Engineer: The target is a MarR family transcriptional regulator from Pseudomonas: MARVKKHKVDFGGGRVLALPYRLLVHPAFDNLSPKAIAVLIKLGRNYNGRNNGDLSCTTSTMAKGKGMDAKTLASALAELIEAGLIVRTRENQKGGREHGRARCALYAITWAAIDDCPGKDLEVGPGPPTFKFV

The starting minibinder is: MNYDEFFDIIEKARNAKDEDEFFDYILKLIKKAAELKRENGDEDGTLVIYFFDGDDDNDRDFFIRFVFESLYNSVLDDELYDEYERRFQ

A model of the two together, with the target as the first chain:
């Protein structure tokens, strides 16, 4: 009997986000709203193992198809921050004559170390994971 | 291993009436996958999400697929793979 061809993931060829079991069972994760879960995954999609602190999620990245509006996105991000699952590493800045270039807010997941993200003007330095398991 | 509940959650997610109900089922699916990984002897139970270029994260099947792949890459069970392929082919 011919077996169906198996599709194994090449860990060297794609991006991965690890969600440790201790995170999955923690009340901070377990109690997330549906929208917060969606945003967390989309933030984690940008994670490459070396860019924690340079993660972004904007209305344009959420708006493909039936995306999330700006108020809902802001509420989901605030929920994730309050839960201790992400930290803001750079504030957003509107563009204009007096503010220079517009730039989006940046984030880090808290169960991984914050990386040294050169050229990103992070407002926090690199450091160890800050999420409190237990 | 018994995958009946895992696929029941998948079907409920696919038939969810709105996005809030959908992501409630995705959370349940994530937890069930972690339980099954531990039953298979993966005491860590870490859920690993795999992202590829071209994934559409506004597509419900994307969210279901990443949970399925995390489980499958841990248990490598042909019956699990064949059942998933049947439902998504």
């Amino acid at each position: 009997m011919a077996r169906v061809k198996k599709h194994k993931v090449d860990f060297g060829g794609g991006r991965v986000l690890a969600l440790p079991y201790r995170l999955l069972v923690h009340p901070a994760f377990d109690n997330l709203s549906p929208k917060a879960i969606a945003v967390l995954i989309k933030l984690g999609r940008n994670y490459n193992g070396r860019n924690n602190g340079d993660l972004s999620c904007t209305t344009s990245t959420m708006a493909k198809g039936k995306g999330m509006d700006a108020k809902t996105l802001a509420s989901a991000l605030a929920e994730l921050i309050e839960a201790g699952l992400i930290v803001r590493t750079r504030e957003n800045q509107k563009g204009g004559r007096e503010h220079g270039r517009a730039r989006c807010a940046l984030y880090a997941i808290t169960w991984a170390a914050i990386d040294d993200c050169p050229g990103k003007d992070l407002e926090v330095g690199p450091g160890p994971p800050t999420f409190k398991f237990v | 291993m018994n995958y009946d509940e895992f696929f029941d959650i998948i079907e409920k997610a696919r038939n969810a009436k709105d996005e809030d109900e959908f992501f409630d089922y995705i959370l349940k699916l994530i937890k069930k996958a972690a339980e099954l990984k531990r039953e298979n002897g993966d005491e860590d139970g870490t859920l690993v999400i795999y992202f590829f270029d071209g994934d559409d994260d506004n597509d419900r099947d994307f969210f279901i697929r990443f949970v399925f792949e995390s489980l499958y890459n841990s248990v490598l069970d042909d019956e699990l793979y064949d059942e998933y392929e049947r439902r998504f082919q």

Analyst: Every structure and binding outcome here is a computer prediction, not a measurement.

Engineer: How does G45I alter the way the binder recognises the target?

Analyst: Predicted recognition worsens sharply. The binder's Gly45 sits in a loop, just grazing target Tyr21, and with isoleucine there the complex cannot be modelled reliably. The loop may need glycine's flexibility, or lack room for a branched side chain.

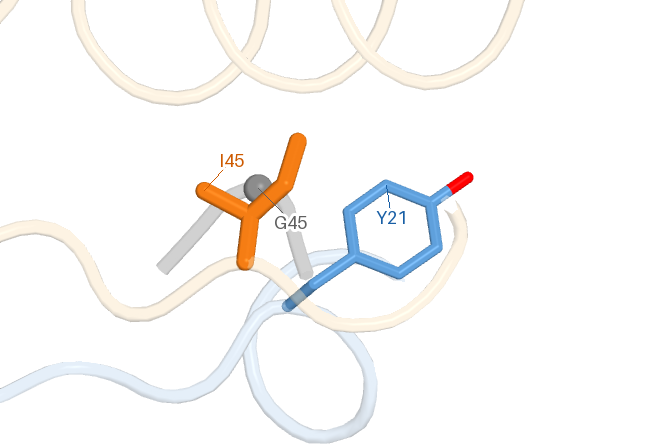
G45I beside target Tyr21, with the old residue in gray, the new in orange and the target's in blue. Each close-up shows one of several predicted models, with close polar atoms joined by dashes; a bond that most other predictions lack is treated as absent in the text.

Engineer: What happens to binding when the binder carries N73F?

Analyst: It is predicted to stay about level. Asn73, in the binder's third helix, only brushes target His7 and Lys8. Phenylalanine rests against target Val4 and Val9, and binder Glu69 also reaches Val4, but the added packing brings no clear benefit.

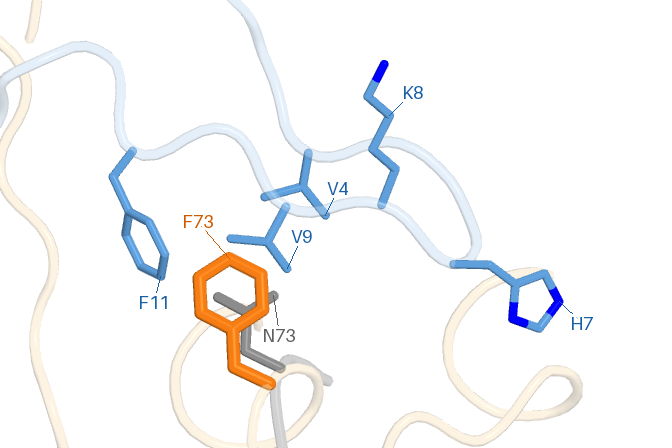
N73F with target Val4, His7, Lys8 and Val9.

Engineer: Would you keep the A34Y mutant or drop it?

Analyst: Drop it; modelled binding suffers. Ala34, in the binder's second helix, lies against target Tyr21, and the mutant has no dependable placement. A large ring probably crowds a spot that suits a methyl group.

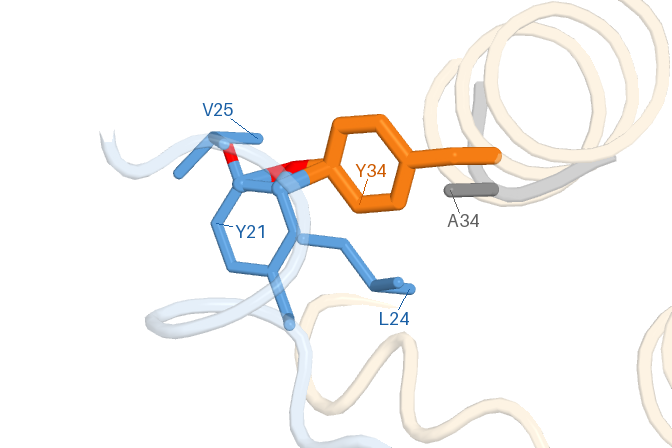
A34Y with target Tyr21, Leu24 and Val25.

Engineer: How does F23T+N58G affect recognition?

Analyst: It worsens in the prediction, and the bound arrangement becomes uncertain. Binder Phe23 normally covers target Pro34 and Ala38, while Asn58, in a binder loop, hydrogen-bonds to target Lys42 and the backbone of Lys64. Losing either the ring or the amide could be responsible.

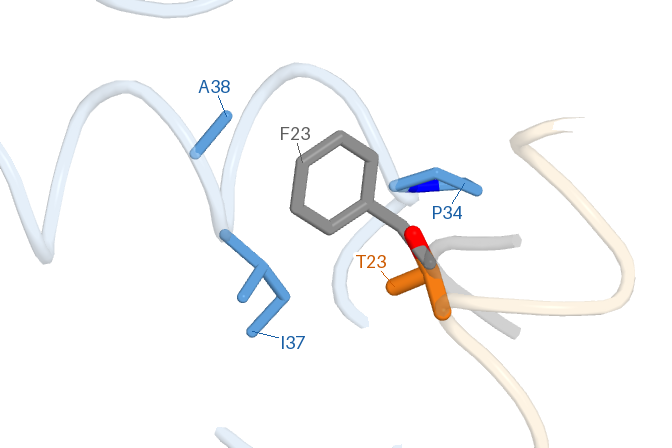
F23T with target Pro34, Ile37 and Ala38.

Engineer: What happens to binding with L47V?

Analyst: It is predicted to improve, so this mutant becomes the running best. Position 47, on the binder's strand, keeps its backbone hydrogen bond with target Leu19, but its packing moves from Leu19 to target Leu24. Binder Ile30 now meets Leu19, while binder Phe66 leaves target Ile41. Valine favors strands, and its smaller size may let this hydrophobic cluster settle better.

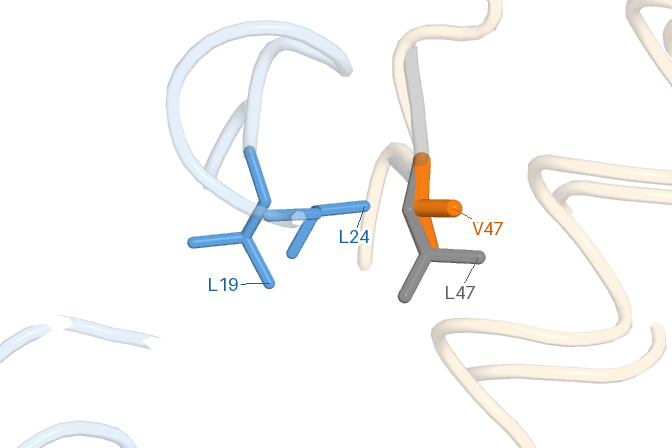
L47V with target Leu19 and Leu24.

Engineer: On top of L47V, would you keep T46A or drop it?

Analyst: Either way; computed binding hardly shifts, so threonine stays. In the binder loop before the strand, Thr46 lies against target Ala18 and Pro20, whereas alanine only skims Leu19, Pro20 and Tyr21. Binder Phe52 gains contact with target Gly14. The threonine's packing seems dispensable.

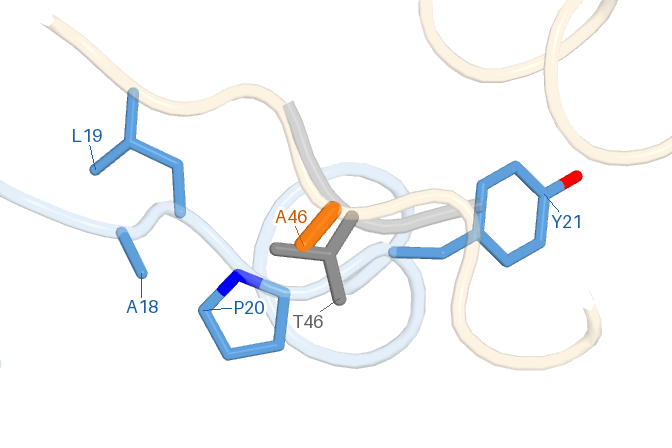
T46A with target Ala18, Leu19, Pro20 and Tyr21.

Engineer: What does T46W+V47Q do to recognition?

Analyst: Predicted recognition is far worse, with no convincing complex. Tryptophan adds bulk beside target Ala18 and Pro20, and glutamine puts a polar group where valine meets target Leu24. Either might disturb the strand pairing.

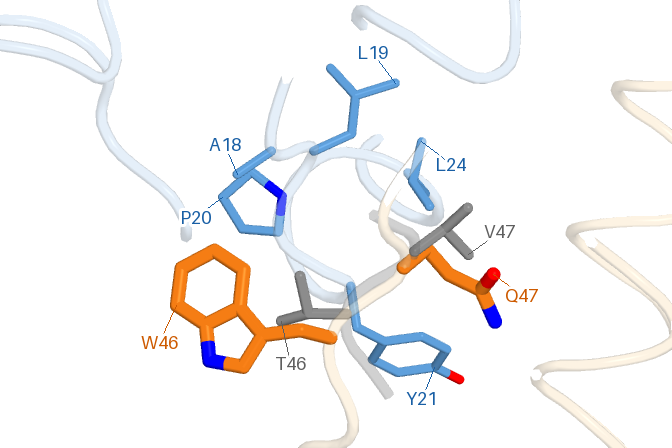
T46W+V47Q with target Ala18, Leu19, Pro20 and Leu24.

Engineer: How does binding fare with T46Y+D53W?

Analyst: It is expected to deteriorate. In the binder's loops, Tyr46 adds target Leu19 to threonine's contacts, and Trp53 leans on target Arg15, where aspartate only grazed Gly13. But the binder shifts, gaining some contacts along its second helix while losing packing from its Asp20, Phe51 and Asp57. The larger rings may fit at the expense of the overall seating.

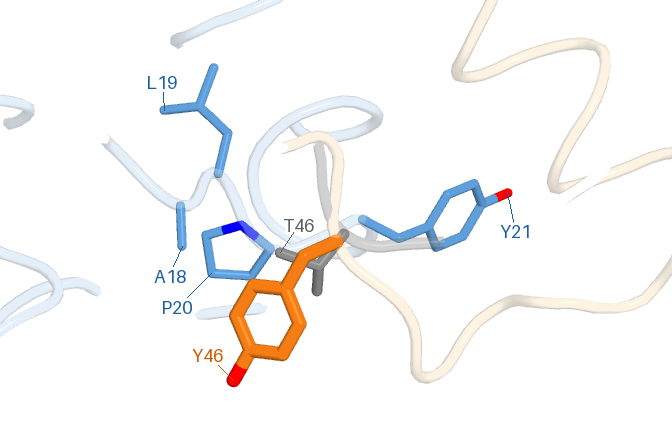
T46Y with target Ala18, Leu19 and Pro20.

Engineer: Is D56Y+E69V one to keep or drop?

Analyst: Either way; predicted binding is similar, and the running best stands. Binder Tyr56 reaches target Ile41 and Lys42, where aspartate only brushed Lys64, and binder position 69 trades target Val4 for Val9 and Phe11. Binder Asp55 and Asp57 give up contacts with target Arg45, so gains and losses may cancel.

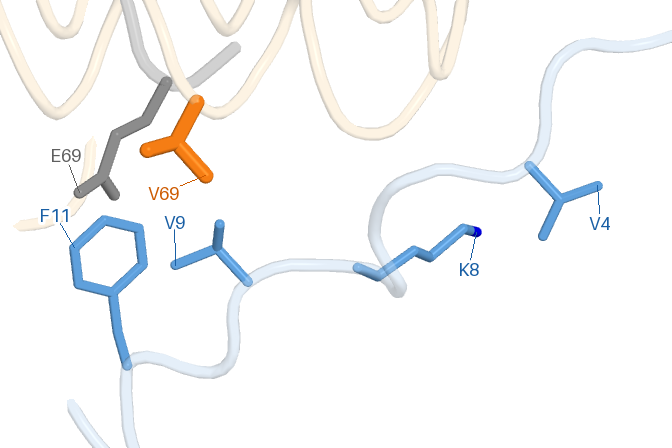
E69V with target Val4, Val9 and Phe11.

Engineer: How does D20P+F51M alter recognition?

Analyst: Modelled recognition worsens. Proline, in the binder's second helix, still touches target Pro34 but loses aspartate's salt bridge to Lys35. Methionine, just past the binder's strand, keeps the backbone bond with target Arg15 but exchanges Ile41 for Leu17 and Gly44. The binder also shifts, so the lost charge pair is just one possible cause.

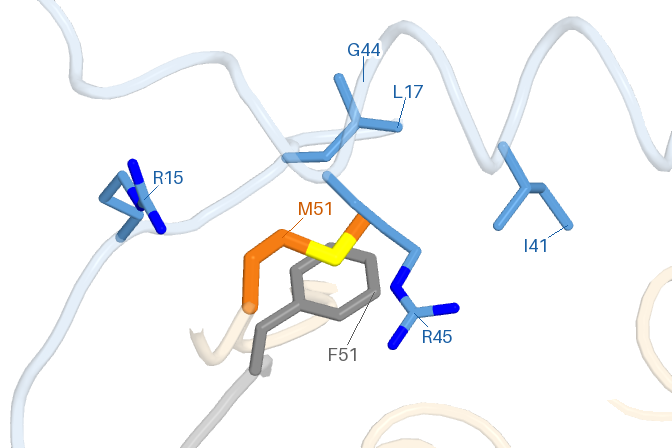
F51M with target Arg15, Leu17, Ile41, Gly44 and Arg45.

Engineer: What happens when the binder carries V47R?

Analyst: Predicted binding deteriorates badly, and no reliable arrangement emerges. Valine sits against target Leu24 while its backbone pairs with Leu19. A long, charged side chain probably cannot be accommodated among those leucines.

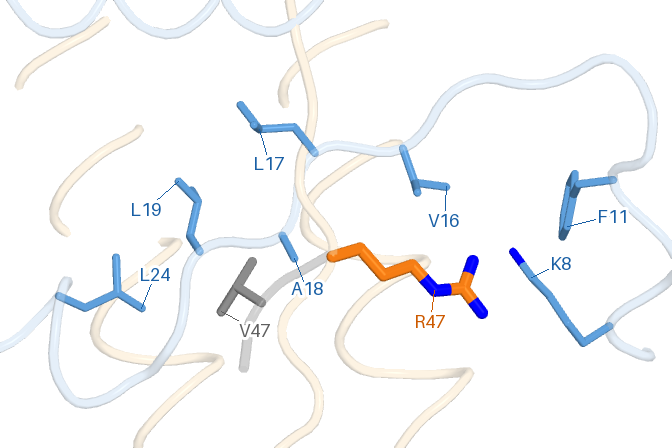
V47R laid onto the earlier design's pose, with target Leu17, Ala18, Leu19 and Leu24.

Engineer: Would you keep D57Q+R65F?

Analyst: Drop it; computed binding suffers. The binder's loop residue Asp57 forms salt bridges with target Lys42 and Arg45, whereas neutral glutamine merely rests on Arg45. Binder position 65 makes no lasting target contact in either form. That points to the lost charge, though an indirect effect of R65F remains possible.

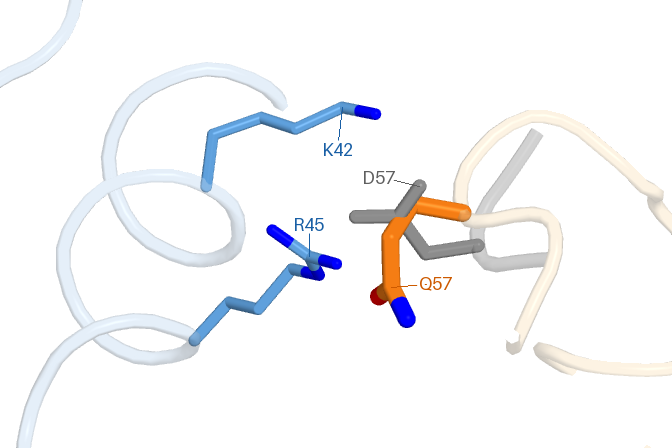
D57Q with target Lys42 and Arg45.

Engineer: How does recognition respond to D20T+Y50E?

Analyst: It is predicted to worsen. Binder Thr20 retains target Pro34 but not the salt bridge to Lys35. On the binder's strand, Glu50 still touches target Phe11 and Val16, but offers these nonpolar residues a charge in place of a ring. Both changes could contribute.

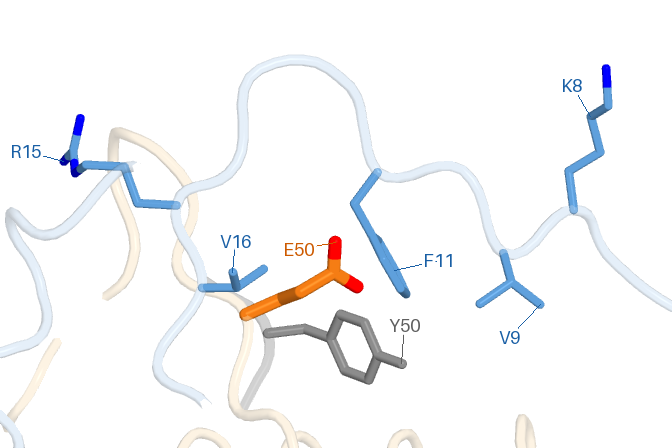
Y50E with target Phe11 and Val16.

Engineer: What becomes of binding with F51Q+F68M?

Analyst: It stays roughly level in the prediction, so neither is carried forward. Binder Gln51 keeps the backbone bond to target Arg15, loses Ile41 and hydrogen-bonds to the backbone of Arg45. Binder position 68 has no persistent target contact before or after. The new polar bond may offset the missing ring.

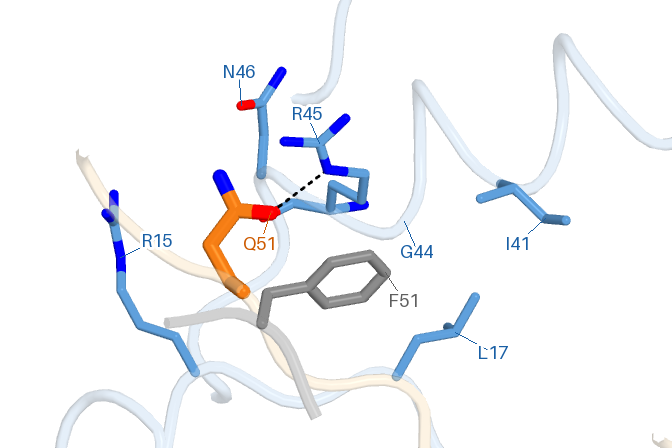
F51Q with target Arg15, Ile41 and Arg45.

Engineer: Should F23R be kept or dropped?

Analyst: Drop it; modelled binding suffers severely. Phe23, in the binder's second helix, covers target Pro34, Ile37 and Ala38, and with arginine the binder finds no trustworthy placement. This nonpolar patch probably needs a hydrophobic partner, which also fits the decline with F23T+N58G.

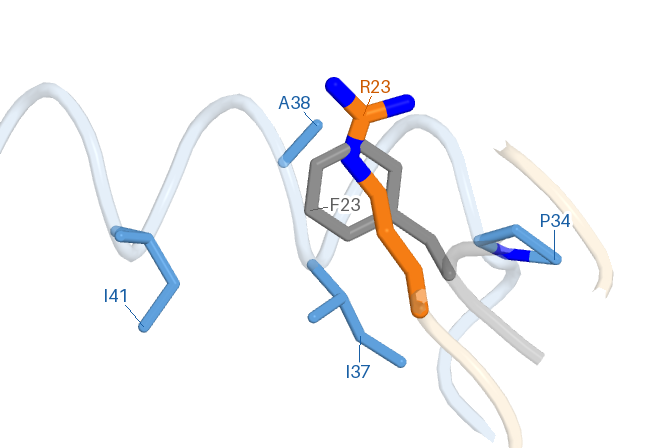
F23R with target Pro34, Ile37, Ala38 and Ile41.

Engineer: How does L27K+F52N change recognition?

Analyst: Predicted recognition improves greatly, making this the running best. Like leucine, Lys27 in the binder's second helix lies against target Phe29, but it also reaches Ile37 and hydrogen-bonds to the backbones of Asp30 and Leu32. Binder position 52 gives up target Phe11 and only skims Arg45, while binder Phe66 regains target Ile41. Lysine's nonpolar stem and hydrogen-bonding tip offer a plausible explanation, but neither substitution is tested alone.

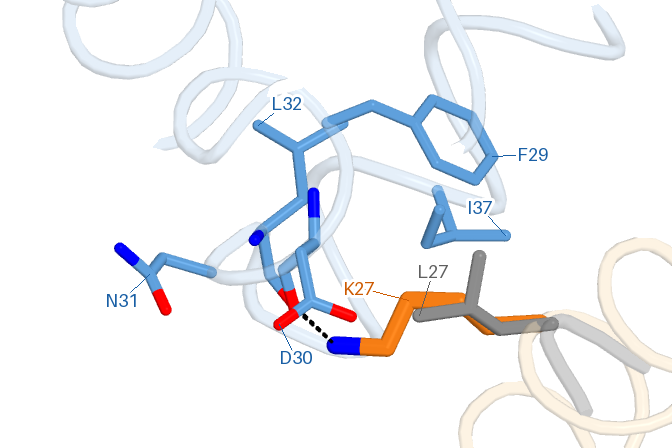
L27K with target Phe29, Asp30, Leu32 and Ile37.

Engineer: What happens to binding when D20Y+T46L is added?

Analyst: It is expected to deteriorate sharply. Binder Tyr20 lies against target Pro34 and Lys35 but cannot form aspartate's salt bridge. Binder Leu46 adds target Leu19 to its contacts with Ala18 and Pro20. Every mutant that removes Asp20 or enlarges position 46 fares worse, though always with a second substitution, so either change could be at fault.

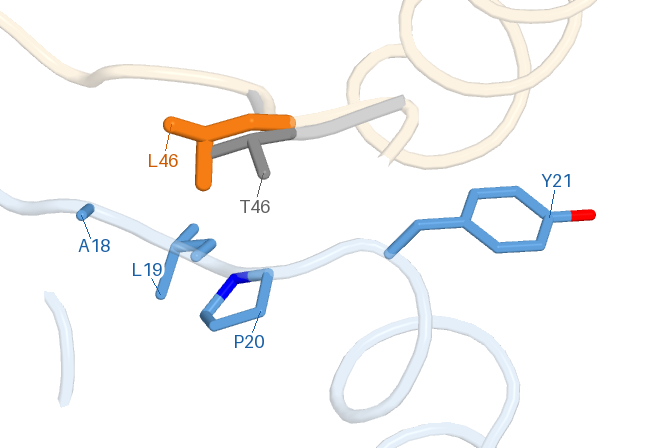
T46L with target Ala18, Leu19 and Pro20.

Engineer: Would you keep V48E+F63L or drop it?

Analyst: Keep it; computed binding improves, and it becomes the running best. Glu48, on the binder's strand, touches target Val16 as valine does, and Leu63, in the third helix, keeps phenylalanine's contact with target Ile41. Binder Phe23, Asp24 and Asn58 gain packing, while binder Ile49, Phe51 and Asp57 lose some. These contacts don't clearly explain the gain or assign it to either substitution.

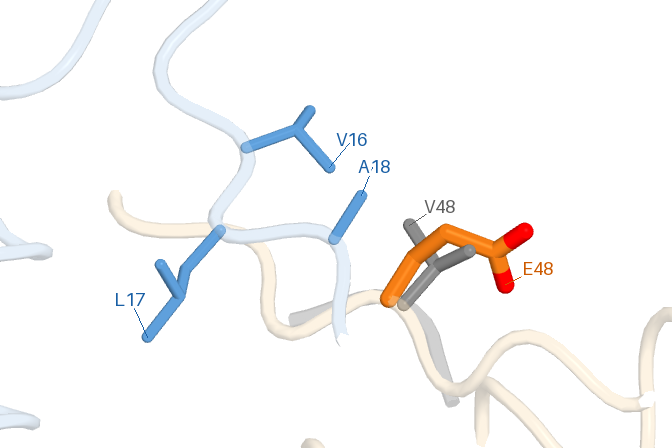
V48E with target Val16, Leu17 and Ala18.

Engineer: How does D82E alter recognition?

Analyst: It is essentially unchanged in the prediction, so aspartate stays. Asp82, in the binder's fourth helix, forms a salt bridge with target Arg3, while the longer glutamate holds no lasting contact. That charge pair near the target's N-terminus seems to contribute little.

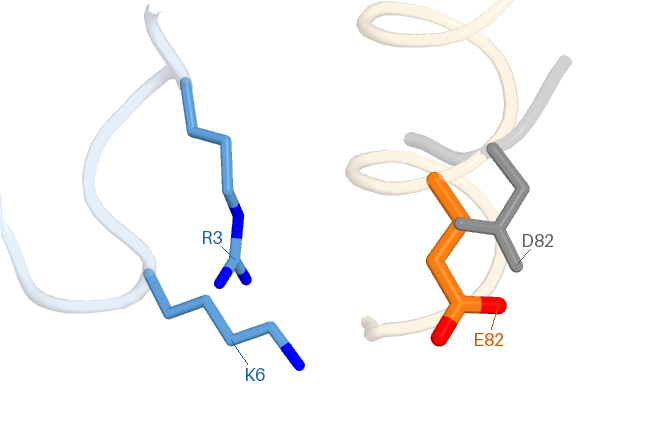
D82E with target Arg3 and Lys6.

Engineer: Which design comes out best overall?

Analyst: The one carrying L27K+L47V+V48E+F52N+F63L, which has a confidently modelled interface and is predicted to bind far better than the start: MNYDEFFDIIEKARNAKDEDEFFDYIKKLIKKAAELKRENGDEDGTVEIYFNDGDDDNDRDFLIRFVFESLYNSVLDDELYDEYERRFQ

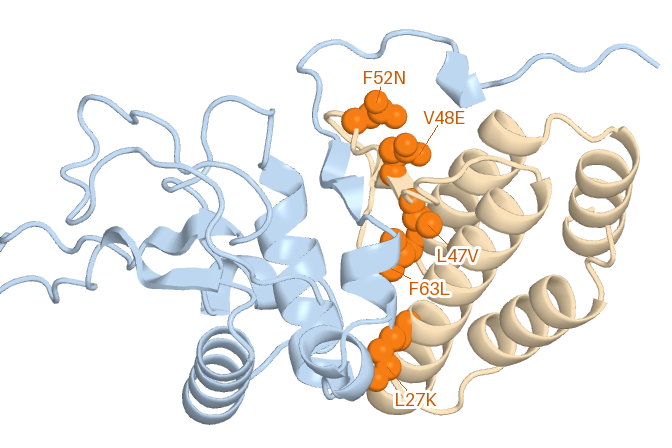
The final complex, with the target in pale blue, the binder in pale orange and the side chains that differ from the start as orange spheres.

Engineer: What does this target want from a binder?

Analyst: The predictions favor a binder strand whose backbone, at positions 47, 49 and 51, pairs with target Leu19, Leu17 and Arg15, with a compact hydrophobic residue such as valine at 47. On the binder's second helix, they favor phenylalanine at 23 over the target's nonpolar patch, and lysine at 27 reaching the target's backbone, at least alongside Asn52. Aspartates at binder positions 20 and 57 appear worth keeping, the first for target Lys35 and the second for Lys42 and Arg45, although that evidence comes from paired substitutions.

They disfavor bulk at binder positions 34 and 45, near target Tyr21, and possibly at 46, as well as arginine at 23 or 47. Extra packing alone, as at binder position 73, does not reliably improve predicted binding.